# An antibody against a halobacterial HTH HARE-type domain

The surface we are looking at is a stretch of helix flanked by loops, on an HTH HARE-type domain-containing protein from Halobacteria. An antibody Fv covers it, mostly with heavy-chain loops.

Here is the target: MIATRPPGFEQLLDVLEEAEEPLTAREILERLQARDVDAFETPYRVATVLGQIEERGGPVDVVEGSPYRYRSVE

And here is our starting antibody: VH: QVQLVQSGAEVKKPGASVKVSCKAFGYVSRNSPVHWVRQAPGQGLEWVGWINSAIDEENYAQKFQGRVTMTRDTSISTAYMELSRLRSDDTAVYYCARVPLGIDFGEYFGYWGQGTMVTVSS VL: DIQMTQSPSSVSASVGDRVTIACRASQSISNWLNWYQQRPGKAPQLLIYAASTLQSGVPSRFSGSGSGTDFTLTINSLQPEDFATYYCQQSQSERLTFGGGTKLEIK

Backbone model:
Amino acid sequence: MIATRPPGFEQLLDVLEEAEEPLTAREILERLQARDVDAFETPYRVATVLGQIEERGGPVDVVEGSPYRYRSVE
Amino acid sequence: QVQLVQSGAEVKKPGASVKVSCKAFGYVSRNSPVHWVRQAPGQGLEWVGWINSAIDEENYAQKFQGRVTMTRDTSISTAYMELSRLRSDDTAVYYCARVPLGIDFGEYFGYWGQGTMVTVSS
Amino acid sequence: DIQMTQSPSSVSASVGDRVTIACRASQSISNWLNWYQQRPGKAPQLLIYAASTLQSGVPSRFSGSGSGTDFTLTINSLQPEDFATYYCQQSQSERLTFGGGTKLEIK
């Protein structure tokens, strides 16, 4: 089954792939904003999309903490 | 298949507090926020707020600010909602709800608890 | 907060009828609108998300349409199990809001 990807999905993965360490949703948002990517308005939206990707077996790993951090699985 | 199981019914006096629990069984994303929705007898659905452990934030509907606290213990897959300074018009069924594995990002509640009746009477 | 107005508040219909329920937002919510069905004494159940996408397991007689501020839920060929209350809900804002509900009663 082919799932529809949310807007900014590929840029979000690019940020994680380029990162040297796991990032919080807020840090990811800041990096997307620095690239003029406006698909996400809040860390809430970033975390929601990353959770959906991870839940579907996508290339994102969640590192629990307060707050959570995210890393690429590739 | 996800099941949300809530704590049992509560009877409280005005001025007291109530704490309702919601335990998840089955796989549900730890990134998924936990929402609380209430329904007074014979009335519609009213959003109370959410807790989002992924970003370490809570967001409450304006009318509940200062009276509601939402917490979560992810180690036992349980969320809590505590409502203080109860009034008779807080009498309602309180539901927890969670976002399912969805195709689009957004808040749609595919998983609902069975509801917890909270009765506030003198 | 974004106000959601549902109409009608109630409707009487017969098995086999077509019913249309409207939901209007006080400001644009794009397609961030969901529909729920609630049978008496039960928790709500998701029918439609993203304005028009049917949740898995929902019969095809249900359909949703609209974007921006005006949305419609349509039930074709009503069945006995469809007599319930229906709610719309917006998720454009982080502070979610529900419509007032539409009670669908058997005539």

Numbering runs sequentially along each chain. All structures and binding effects here are computed estimates, untested by experiment.

## The heavy-chain loops around target Y68

We begin with heavy-chain S29K, R30K and A54M together. S29 rests against target E55, R30 forms salt bridges with target E54 and E64, and A54 pairs its backbone with that of target Y68. This variant is predicted to be far less able to bind. No reliable pose emerges, so we cannot trace the loss or blame any one substitution.

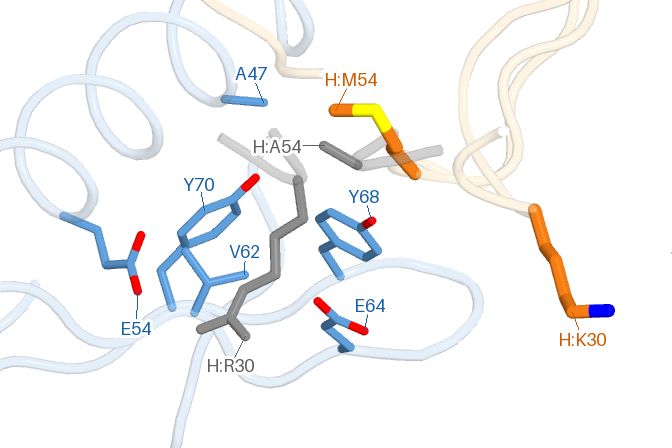
Heavy-chain A54M and R30K near target E54, E64 and Y68, with old side chains gray, new ones orange and target residues blue. The close-ups each come from a single predicted structure, whose polar contacts are dashed; only those that persist from model to model count as bonds in the text.

Heavy-chain D56F replaces an aspartate that hydrogen-bonds to target S66 and touches P67. Now, predicted binding gets much worse. The pose is uncertain, but a phenyl ring cannot make that hydrogen bond and may be too bulky here.

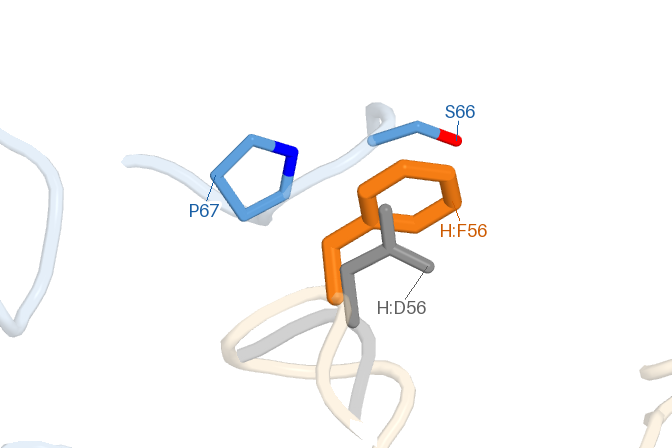
Heavy-chain D56F beside target S66 and P67.

Heavy-chain A54Q changes only the alanine lying against target Y68. With it, the design is expected to rank below the running best, still our starting antibody. There is no dependable pose; perhaps the longer side chain keeps the two backbones from pairing.

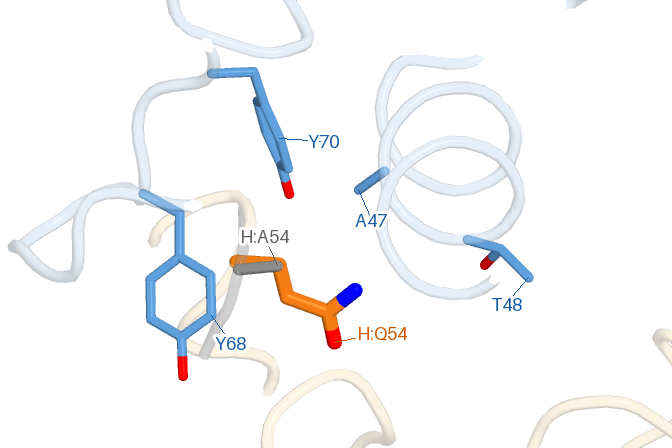
Heavy-chain A54Q near target A47, Y68 and Y70.

## The heavy-chain loops along the helix and its edge

Heavy-chain V99L lengthens a CDR-H3 residue that only grazes target Q52. The change is predicted to help binding, and we carry it forward. The leucine has no lasting target contact, but the pose shifts: heavy-chain L101 now meets target Y44, R45 and T48, while heavy-chain D56 loses its hydrogen bond. The benefit therefore seems indirect.

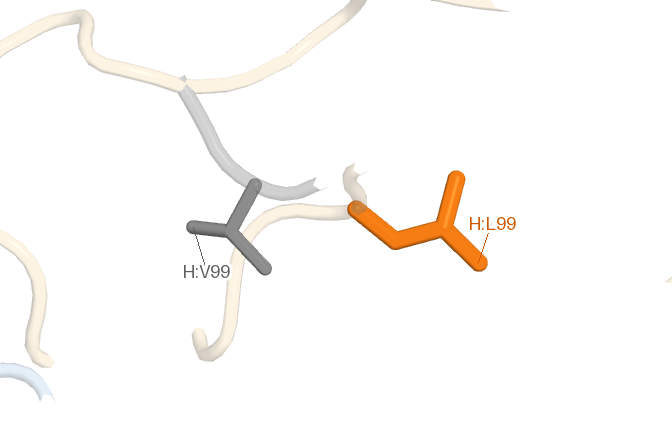
Heavy-chain V99L, with the old binder laid onto the new pose.

Take heavy-chain N31S, L101F and Y108R together. N31 hydrogen-bonds to target Y70 and touches G51 and Y68; L101 holds its new contacts; Y108 leans on target E55 and R56. Note that this set weakens predicted affinity. The pose shifts again: the serine keeps only target Y70, the phenylalanine lies against target E55 and R56, and the arginine finds no stable partner. Any of the three could be responsible.

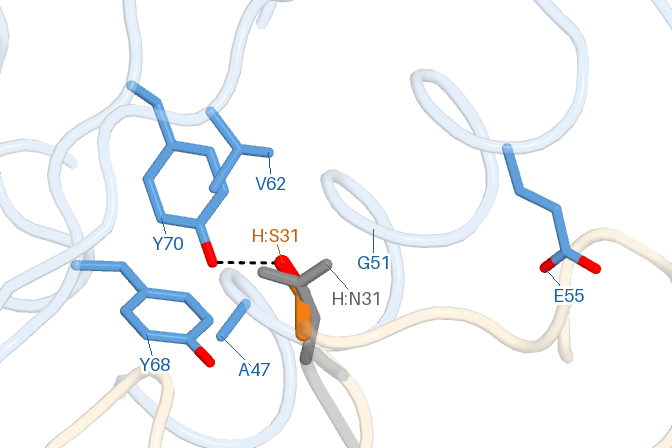
Heavy-chain N31S near target G51, Y68 and Y70.

Heavy-chain A54F puts a ring on the residue paired with target Y68. The variant is predicted to leave this binder far less able to bind. It yields no trustworthy pose, though crowding would fit all the larger residues tried here.

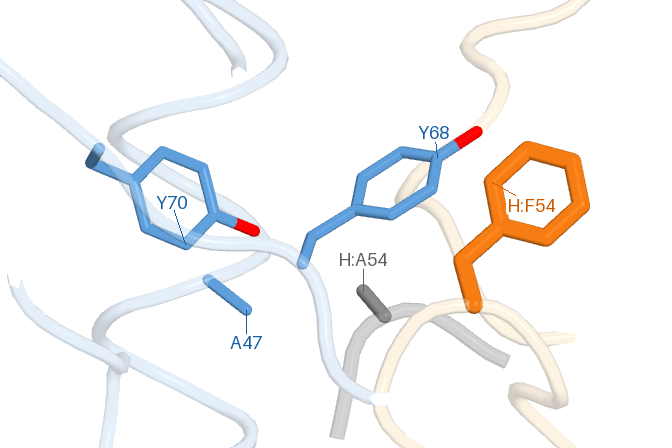
Heavy-chain A54F near target A47, Y68 and Y70.

Next door, heavy-chain S53P replaces a serine that just brushes target G65, P67 and Y68. Here, modelled binding stays about where it was, and we keep serine. Proline makes the same faint contacts, suggesting that the hydroxyl contributes little.

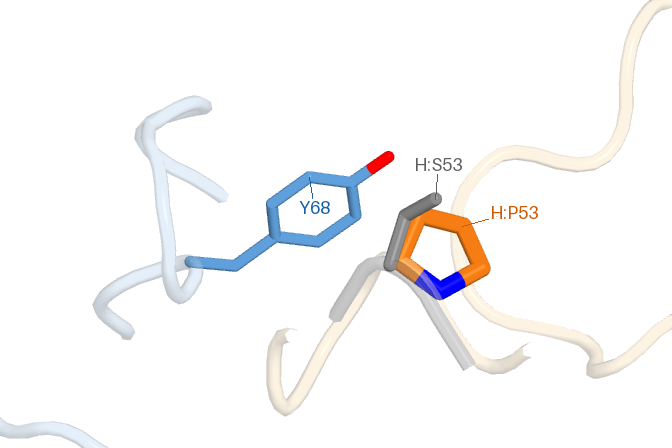
Heavy-chain S53P beside target Y68.

Consider heavy-chain F105I and Y108W with light-chain S91Q. F105 sits against target V49, I53 and R56, Y108 touches target E55 and R56, and the S91 backbone hydrogen-bonds to target R45. With these, the design is expected to rank below the running best. The backbone hydrogen bonds survive. Isoleucine reaches target I2, P6 and Q52 but leaves V49, and tryptophan moves to target Q52. The altered packing may fit less well, but no substitution is isolated.

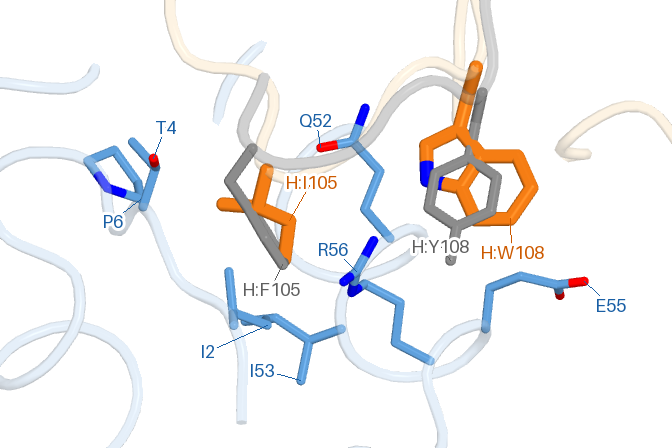
Heavy-chain F105I and Y108W near target P6, Q52, I53 and R56.

Heavy-chain P100K replaces a CDR-H3 proline with no persistent target contact. The change greatly helps predicted binding, and joins V99L in the running best. Lysine has no steady partner either, so a direct charge pair is an unlikely explanation. Instead, heavy-chain L99 reaches target Y44, and heavy-chain L101 trades target Y44 and R45 for Q52 and a backbone hydrogen bond to R56. Removing proline's constraint may let the loop settle differently.

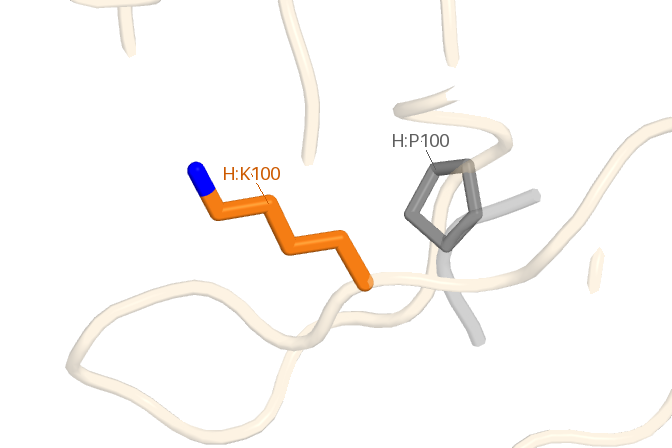
Heavy-chain P100K, with the old binder laid onto the new pose.

## Target Y44 and its surroundings

Heavy-chain N52L replaces an asparagine that hardly reaches target Y44. Note that this leaves predicted affinity roughly as is, so asparagine stays. Leucine does settle against the tyrosine, but heavy-chain Y27 and S29 lose hydrogen bonds to target E55, so gains and losses may cancel.

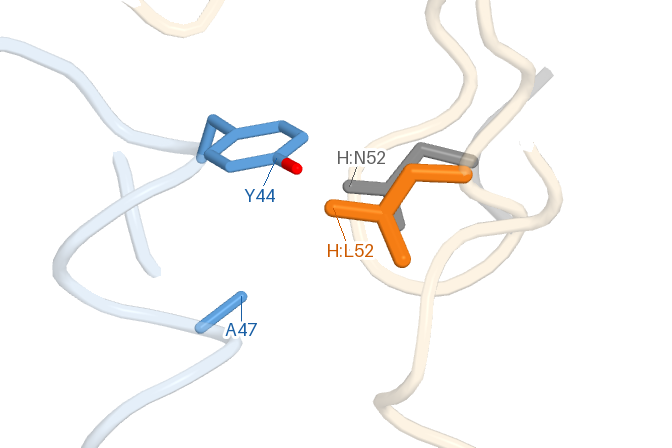
Heavy-chain N52L beside target Y44 and A47.

Now we combine heavy-chain R30V and A54Q with light-chain E94M. R30 bridges target E54 and E64, A54 pairs with target Y68, and E94 hydrogen-bonds to target T42. This variant is predicted to be far less able to bind. No convincing pose appears. A54Q was unfavorable alone in an earlier design, and removing two charged partners may add to the cost.

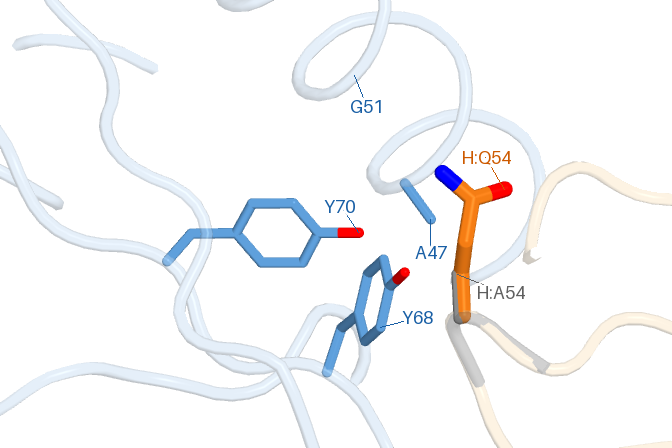
Heavy-chain A54Q near target A47, G51, Y68 and Y70.

Heavy-chain H35V replaces a histidine that hydrogen-bonds to target Y44. When it comes to this substitution, computed binding gets much worse. Valine makes no lasting contact, and hydrogen bonds to target E55 and R56 disappear elsewhere. The histidine probably helps hold the wider interface in place.

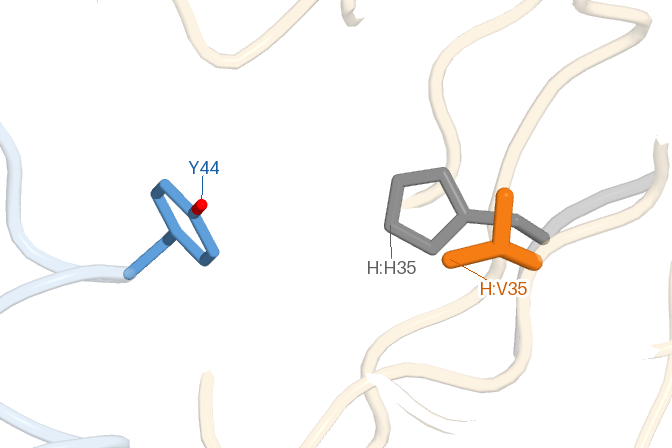
Heavy-chain H35V beside target Y44.

Heavy-chain E57Y changes the glutamate that forms a salt bridge with target R26. With it, the design is expected to rank far below the running best. We have no reliable pose, but neutral tyrosine cannot supply that charge pair, a plausible cause.

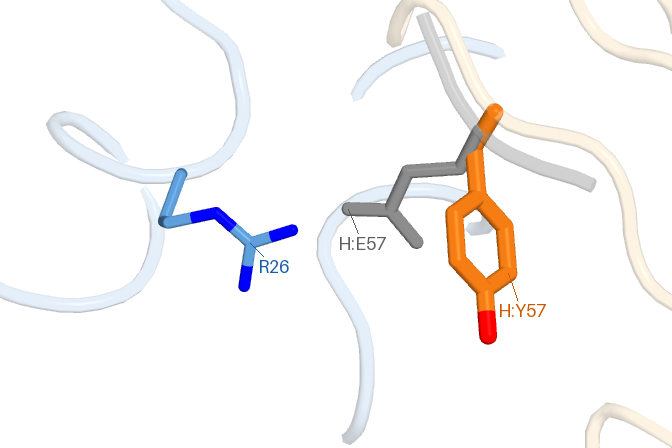
Heavy-chain E57Y beside target R26.

Light-chain E94P replaces the glutamate that hydrogen-bonds to target T42 and lies against Y44. The change badly hurts predicted binding. Proline keeps neither contact, and heavy-chain H35 and L99 also let go of target Y44. Both the missing carboxylate and a stiffer backbone could matter.

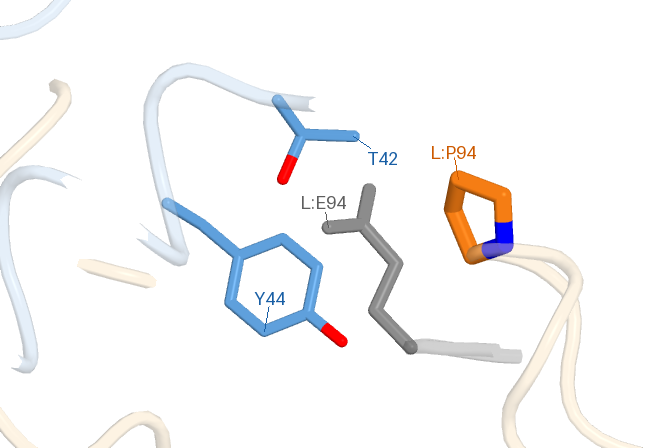
Light-chain E94P near target T42 and Y44.

Heavy-chain I55E puts a charge where isoleucine rests on target P43 and Y44. Note that this sharply weakens predicted affinity. The glutamate touches target A25 and P43 but leaves Y44, suggesting that this patch prefers a hydrophobic partner, even with target R26 nearby.

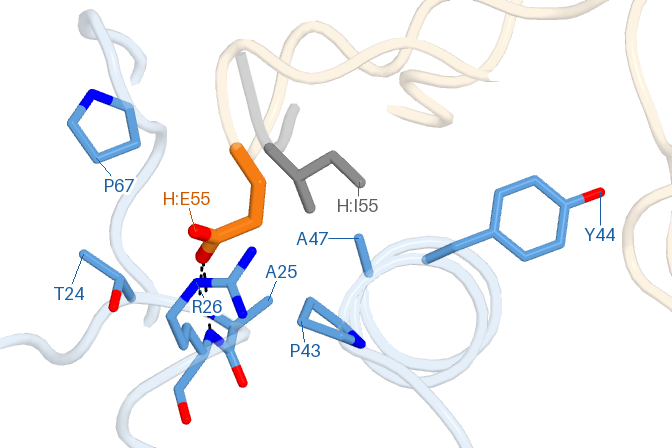
Heavy-chain I55E near target A25, R26, P43 and Y44.

Take heavy-chain N52F and F109L with light-chain S91A. N52 skims target Y44, F109 has no steady partner on the target, and the S91 backbone bonds to target R45. This variant is predicted to be better able to bind, and becomes the running best. The new ring covers target Y44, A47 and T48, the leucine stays without stable contact, and the alanine preserves the backbone bond. Broader packing by the ring is an attractive explanation, but the three substitutions share the credit.

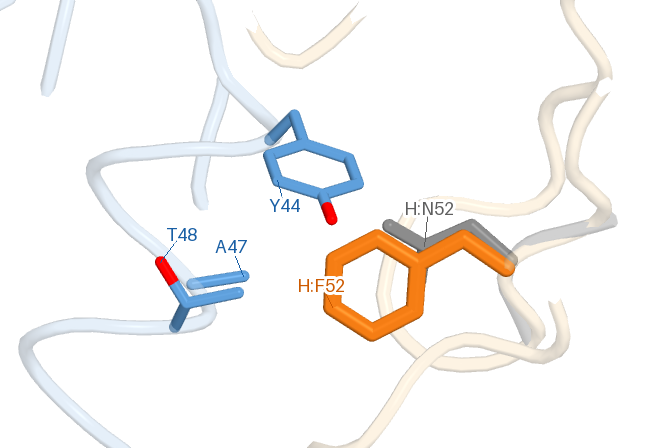
Heavy-chain N52F near target Y44, A47 and T48.

Consider heavy-chain P33I and L99Y with light-chain W32Y. The old residues touch target Y44, T48 and R45, respectively. Here, predicted binding gets worse. Both heavy-chain replacements keep their partners, while the light-chain tyrosine loses target R45. Tryptophan's larger face may suit that arginine better, though we cannot separate the effects.

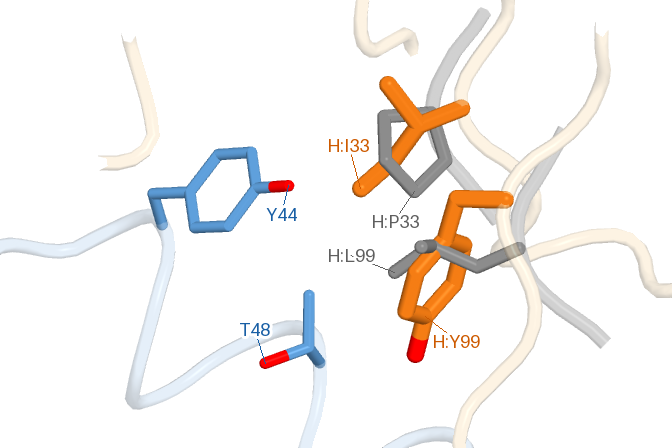
Heavy-chain P33I and L99Y near target Y44 and T48.

## The interface as a whole

Our best design carries heavy-chain N52F, V99L, P100K and F109L, plus light-chain S91A. It is predicted to bind far better than the start, with a confidently modelled interface.

Here is its sequence: VH: QVQLVQSGAEVKKPGASVKVSCKAFGYVSRNSPVHWVRQAPGQGLEWVGWIFSAIDEENYAQKFQGRVTMTRDTSISTAYMELSRLRSDDTAVYYCARLKLGIDFGEYLGYWGQGTMVTVSS VL: DIQMTQSPSSVSASVGDRVTIACRASQSISNWLNWYQQRPGKAPQLLIYAASTLQSGVPSRFSGSGSGTDFTLTINSLQPEDFATYYCQQAQSERLTFGGGTKLEIK

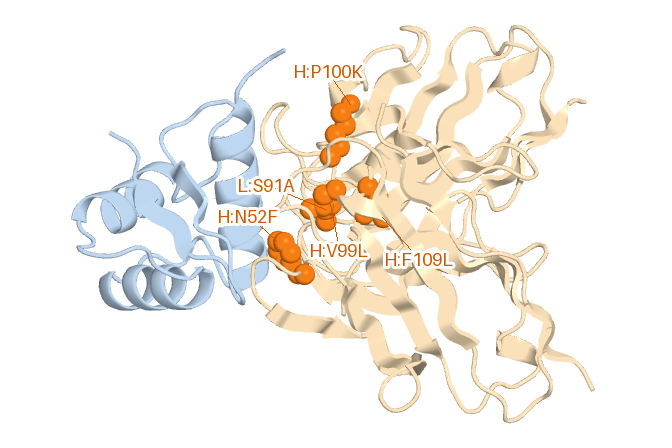
The whole final complex, target pale blue and binder pale orange, with side chains that differ from the start as orange spheres.

So what does this target want? Around target Y44, the predictions favor hydrogen-bonding heavy-chain H35, hydrophobic heavy-chain I55, and light-chain E94 reaching target T42. An aromatic ring at heavy-chain 52 may help too. They favor acidic heavy-chain E57 opposite target R26, and leucine and lysine at heavy-chain 99 and 100, apparently for loop shape.

With evidence only from combined substitutions, they also favor keeping heavy-chain R30 against target E54 and E64, heavy-chain F105 against target V49 and I53, and light-chain W32 against target R45.

What they disfavor is a larger residue at heavy-chain 54, an acid at 55, an aromatic in place of the acids at 56 or 57, or proline at light-chain 94.